User: The target is large ribosomal subunit protein bL17 from unclassified Elusimicrobiota.

Target sequence: MIKSHHRKKLSRTSSHRRALLKNLAESLFLHEKIETTLSKAKELVSYSDRIITAARPNDVNARRAVSRHIQNEQIRKKIFDVLVPRYQERKGGYTKVYKTGFRRGDQAETALVKLVS

Starting binder: GVEEVYREVRRFGGYSPELVRLLREAEDDEEAVEAYRELLRQTSDPEEVIEVFRIILRRHRARRQ

This is the structural model for those sequences.
């Protein structure tokens, strides 16, 4: 078997998390800030930075690459028309994360993720 | 402590009544004071500090109830 059991398992376990990350990223790009758990915030930072980096060339390949992650046309338009020009002089680090406290119940640490202005 | 918190207000330009008010609300809450100090390590923009610290205090109050 060319692919190991672990690779197939990682692919399955990440599918739900990827759907969650897509939704968080769309909200972040639309509202430019979002409150979530610190764990999800760390994942969102990596994911959103990857999307903006992929968008930077602003060519057909970049638009195709971003469309695999962001299905909402309005949000894709914002990425290319607003966010890419905003970050022309910045190489990575398009978000800031602030710890904001703890959630009731399971006491999960919470965070605010903001796009750099 | 409290003295450290008021010193930080003066360092930030000391003329923001909103920041002073927020810090007075937090002064007896060691977790809130520590969260404020951590916030200052991440940003020096006074408007951002006020915005984020409001959110921090809101969550601290909700948890304490």
């Amino acid at each position: 078997m060319i692919k190991s059991h672990h690779r197939k398992k990682l692919s399955r376990t990440s599918s739900h998390r990827r759907a969650l990350l897509k939704n968080l990223a769309e909200s972040l790009f639309l509202h430019e800030k979002i409150e979530t758990t610190l764990s999800k915030a760390k994942e969102l930072v990596s994911y959103s930075d990857r999307i903006i980096t992929a968008a930077r060339p602003n060519d057909v390949n970049a638009r195709r690459a971003v469309s695999r992650h962001i299905q909402n046309e309005q949000i894709r338009k914002k990425i290319f028309d607003v966010l890419v020009p905003r970050y022309q002089e910045r190489k990575g680090g398009y978000t800031k994360v602030y710890k904001t406290g703890f959630r009731r119940g399971d006491q999960a640490e919470t965070a605010l993720v903001k796009l750099v202005s | 402590g409290v003295e450290e918190v008021y010193r930080e207000v003066r360092r930030f330009g000391g003329y923001s009544p909103e920041l002073v008010r927020l810090l007075r609300e937090a002064e007896d809450d060691e977790e809130a004071v520590e969260a404020y100090r951590e916030l200052l390590r991440q940003t020096s923009d006074p408007e951002e500090v006020i915005e984020v610290f409001r959110i921090i205090l809101r969550r601290h109050r909700a948890r304490r109830q």

All structures and binding effects here are computed predictions, not measurements. What does the binder substitution T43→F do?

Expert: Predicted binding is reduced. T43 sits in a binder loop and only grazes the target's K96 and Y98. With phenylalanine, the binder cannot be placed reliably, so the contacts offer no explanation. The starting design remains the running best.

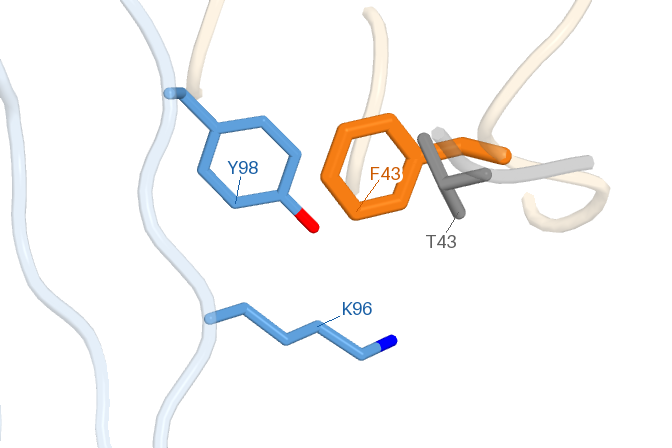
T43→F is overlaid on the earlier pose near target K96 and Y98, with the old side chain gray, the new one orange and target residues blue. The close-ups each come from a single predicted structure, whose polar contacts are dashed; only those that persist from model to model count as bonds in the text.

User: What about E38→D, Q42→F and I56→H together?

Expert: They make a poorer predicted binder and are dropped. In helix 3, E38 has no lasting target contact, while Q42 hydrogen-bonds to the backbone of target V97 and rests against Y98. In helix 4, I56 lies against target T100. Phenylalanine lacks glutamine's hydrogen-bonding amide, which may matter, but the variant's placement is uncertain and no substitution can be singled out.

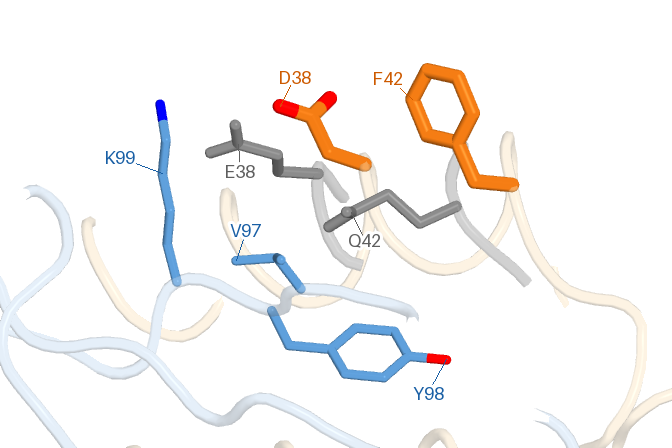
Q42→F and E38→D are overlaid on the earlier pose beside target V97, Y98 and K99.

User: How does E48→R fare?

Expert: Predicted affinity falls, so E48 stays. This helix 4 glutamate forms salt bridges with target K96 and K114 and a hydrogen bond to Y98. The variant has no dependable binding arrangement, though a positive charge between those lysines is plausibly repelled.

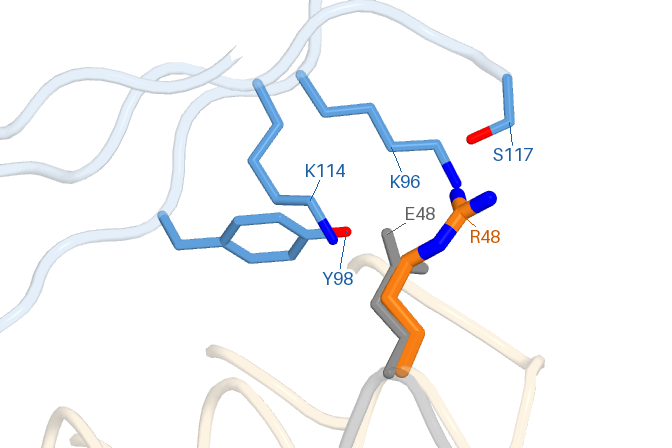
E48→R is overlaid on the earlier pose among target K96, Y98 and K114.

User: And L39→V?

Expert: Predicted binding is essentially unchanged, and the running best keeps L39. This helix 3 leucine leans on target Y98, which the shorter valine no longer steadily reaches. Binder Q42 also loses its bond to target V97. New packing may compensate: binder T43 meets target Y98, and binder E51 meets target L112 and K114.

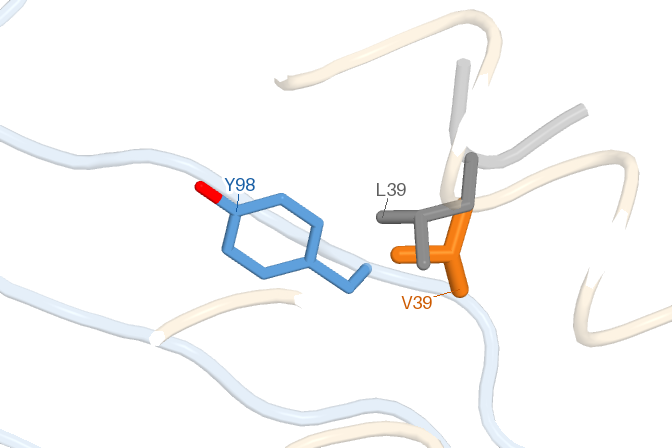
L39→V is shown beside target Y98.

User: What happens with A35→N and R63→Y?

Expert: Predicted affinity rises sharply, making this the running best. In helix 3, A35 has no regular partner, whereas N35 rests against target K99. In helix 4, R63 contacts only target F102. Y63 spreads across target F102, R103, R104 and Q107, with a hydrogen bond to Q107 and another from its own backbone to R104. A broad ring with a polar tip seems to suit this mixed aromatic and polar patch, although either substitution could contribute to the gain.

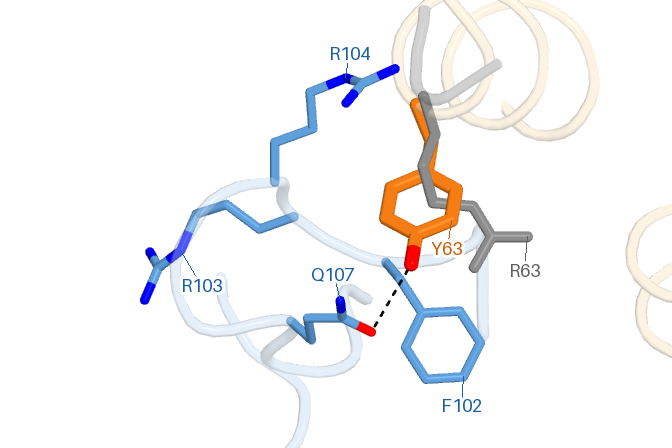
R63→Y is shown with target F102, R103, R104 and Q107.

User: What does L39→A do on that design?

Expert: It is predicted to be harmful here, so L39 stays. Alanine gives up leucine's packing against target Y98. Binder E48 also loses its salt bridges to target K96 and K114, and binder Y63 leaves target F102. A new hydrogen bond from binder R59 to target T110 apparently does not offset these losses.

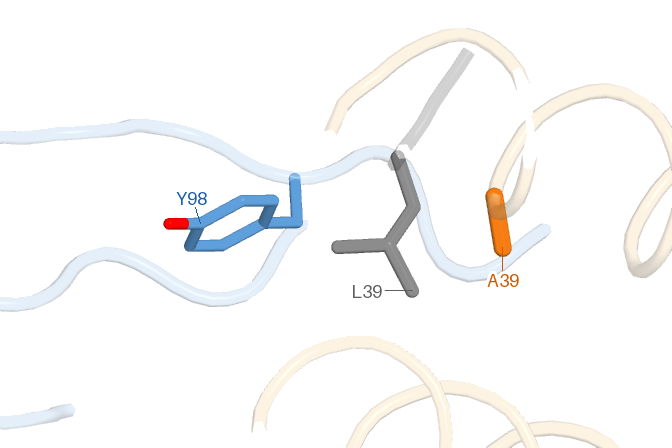
L39→A is shown next to target Y98.

User: How about a step combining E31→M and E48→S?

Expert: Predicted binding is greatly reduced, and neither is kept. E31, in helix 3, lies against target F102, while binder E48 engages target K96, Y98 and K114. Serine is short and uncharged, so it probably cannot replace those interactions. However, the new contacts are uncertain, and methionine may share the blame.

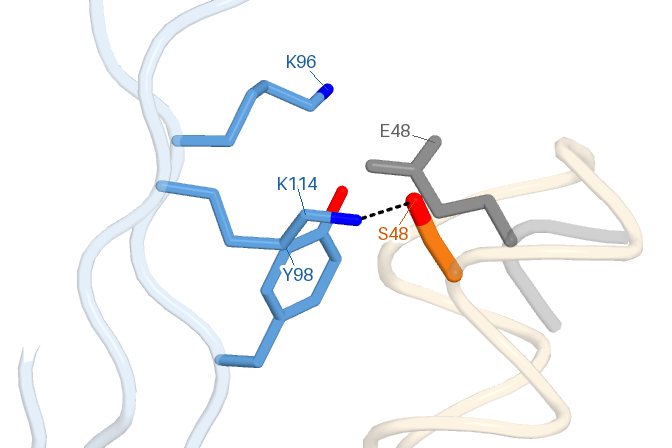
E48→S is shown with target K96, Y98 and K114.

User: What comes of E51→D, I55→V and A62→E?

Expert: This is a better predicted binder, and all three helix 4 substitutions join the running best. E51 forms salt bridges with target K33 and K114, whereas the shorter D51 only brushes K114. V55 retains isoleucine's packing against target T100 and L112 and adds target E35. Position 62 hardly reaches target R104 before or after. The contacts do not clearly explain the gain.

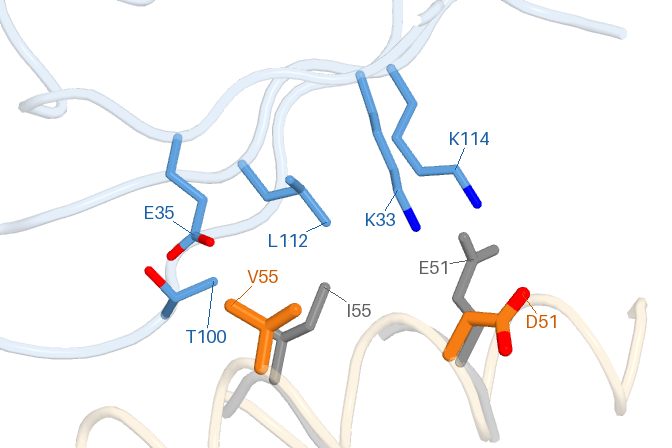
I55→V and E51→D are shown with target K33, E35, T100, L112 and K114.

User: And E48→Q with I56→L?

Expert: Predicted affinity falls steeply, so both are discarded. In the running best, E48 pairs with target K96 and both bonds to and rests on Y98, while binder I56 meets target T100. Glutamine removes the charge and leucine shifts the side chain's branch point. Either could matter, and there is no trustworthy arrangement of the variant to inspect.

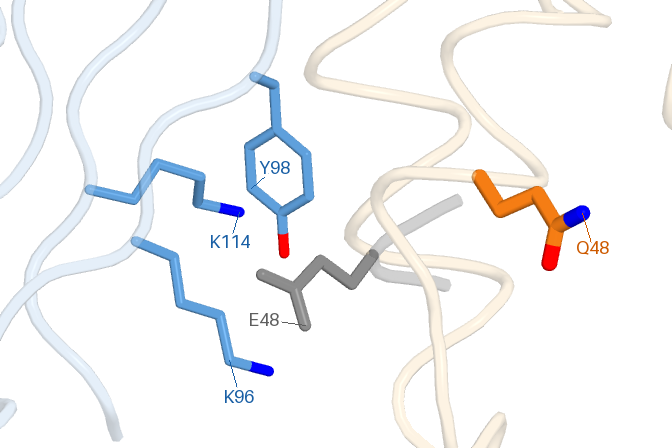
E48→Q is overlaid on the earlier pose near target K96, Y98 and K114.

User: What do D51→N, R59→Q and Q65→Y do?

Expert: They give a much poorer predicted binder and are set aside. Beforehand, D51 skims target K114, binder R59 forms a salt bridge with target E35 and rests on T100, and the binder's terminal Q65 bonds through its backbone to target R104. Losing arginine's charge is a plausible cost, but it is not isolated, and how the variant sits is unclear.

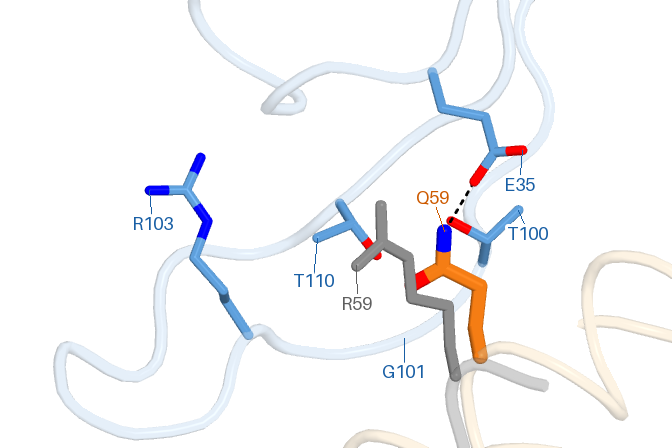
R59→Q is shown with target E35, T100 and T110.

User: What about E48→Y alone?

Expert: It is predicted to be very harmful, and E48 stays. No reliable complex emerges. Tyrosine cannot reproduce the salt bridge to target K96, and its ring may fit poorly beside target Y98. Together with the arginine result, this suggests that the site prefers an acidic side chain.

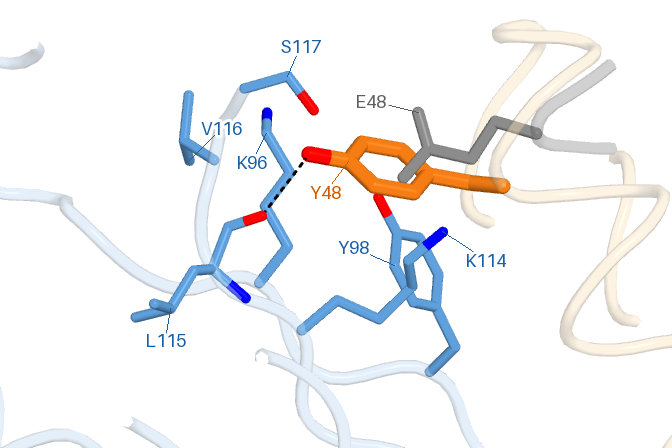
E48→Y is shown among target K96, Y98 and K114.

User: How does I56→R turn out?

Expert: Predicted binding is strongly reduced, so I56 is retained. Arginine keeps the contact with target T100 and adds a hydrogen bond to the backbone of K99, while binder D51 gains a salt bridge to target K33. However, binder E31 loses target F102, and binder Q42 loses target V97 and Y98. The long, charged side chain may be accommodated at the expense of helix 3.

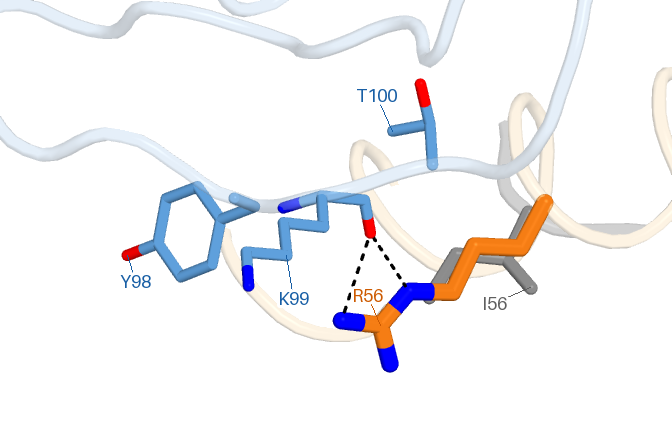
I56→R is shown with target Y98, K99 and T100.

User: What follows from E31→A, R58→N and R59→S?

Expert: Predicted affinity falls a long way, and none is carried forward. Both helix 4 arginines form salt bridges with target E35. Afterward, N58 has no stable partner and S59 instead bonds to the backbone of target T100. Binder position 31 nearly loses target F102, and binder Y63 loses its packing against target R104 and its bond to Q107. The missing charge pairs probably matter, though the effects cannot be separated.

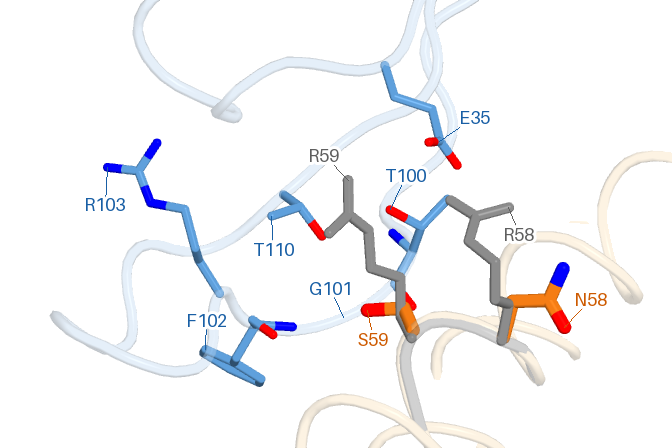
R59→S and R58→N are shown with target E35, T100 and T110.

User: And Q42→N with D51→S?

Expert: The pair is predicted to be strongly harmful, leaving the running best as it is. Q42 bonds to the backbone of target V97 and lies against Y98, but N42 merely grazes target K96 and Y98. Binder S51 turns a faint contact with target K114 into a hydrogen bond. Asparagine may be too short to reach the strand, although removing the charge at 51 could also count.

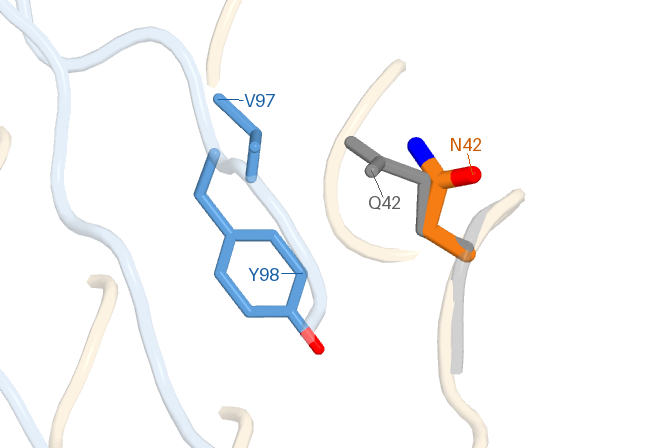
Q42→N is shown beside target V97 and Y98.

User: What is the effect of N35→L?

Expert: Predicted binding is reduced, so N35 stays. In the running best it lightly touches target K99, T100 and G101. Leucine settles against K99, binder E38 gains a salt bridge to that lysine, and binder R59 bonds to target T110. These added contacts do not explain the decline.

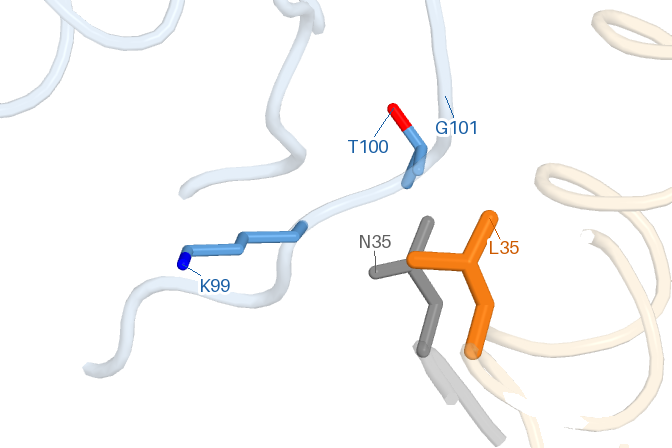
N35→L is shown with target K99, T100 and G101.

User: What does L39→A do on the present running best?

Expert: Predicted binding is greatly improved, and this becomes the running best. Here alanine keeps leucine's contact with target Y98. Binder Q42 adds a backbone hydrogen bond to target K96 and binder E48 gains packing against target K114, while binder V52 loses target L112.

The same substitution is predicted to be harmful before E51→D, I55→V and A62→E are present, so its effect depends on that background. Perhaps the smaller side chains together let the helices settle closer to the target.

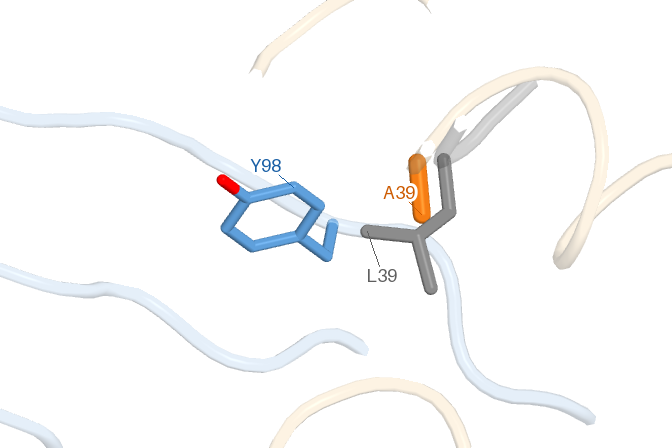
L39→A is shown with target Y98.

User: Which design is best overall, and what does this target want from a binder?

Expert: The best predicted binder is: GVEEVYREVRRFGGYSPELVRLLREAEDDEEAVENYREALRQTSDPEEVIDVFRVILRRHREYRQ

It carries A35→N, L39→A, E51→D, I55→V, A62→E and R63→Y. Its predicted binding is much improved over the start, and its interface is modelled with confidence.

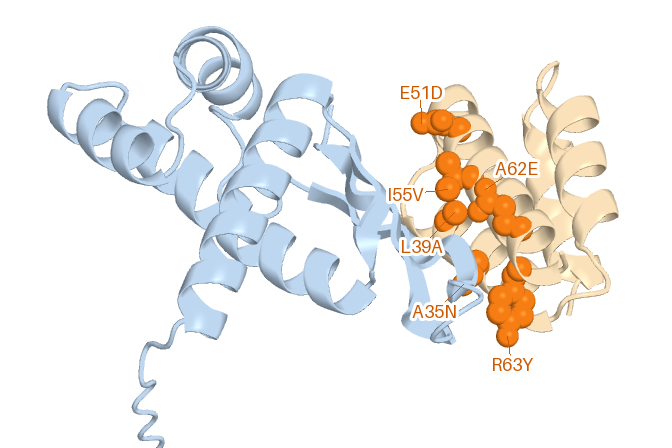
The final complex shows the target in pale blue and the binder in pale orange, with side chains that differ from the start as orange spheres.

The predictions favor two helices lying across the target's strands, with compact nonpolar side chains at the center. Binder A39 and V52 meet target Y98, binder V55 and I56 meet target T100, and V55 also reaches target L112. Alanine at 39 is favored only alongside the substitutions at 51, 55 and 62.

Around that center, they favor complementary charges and hydrogen bonds. Acidic binder E48 and D51 face the target's lysine patch of K33, K96 and K114, with D51 supplying the salt bridges in the final model and E48 bonding to target Y98. Binder R58 and R59 pair with target E35, and binder Q42 reaches the backbone of target V97. Tyrosine at 63 covers the target's F102 to Q107 region, and asparagine is preferred over leucine at binder position 35.

The predictions disfavor replacing binder E48, putting phenylalanine at 43 or arginine at 56, and the tested combinations that remove Q42 or R59. Extra contacts alone do not ensure better predicted binding.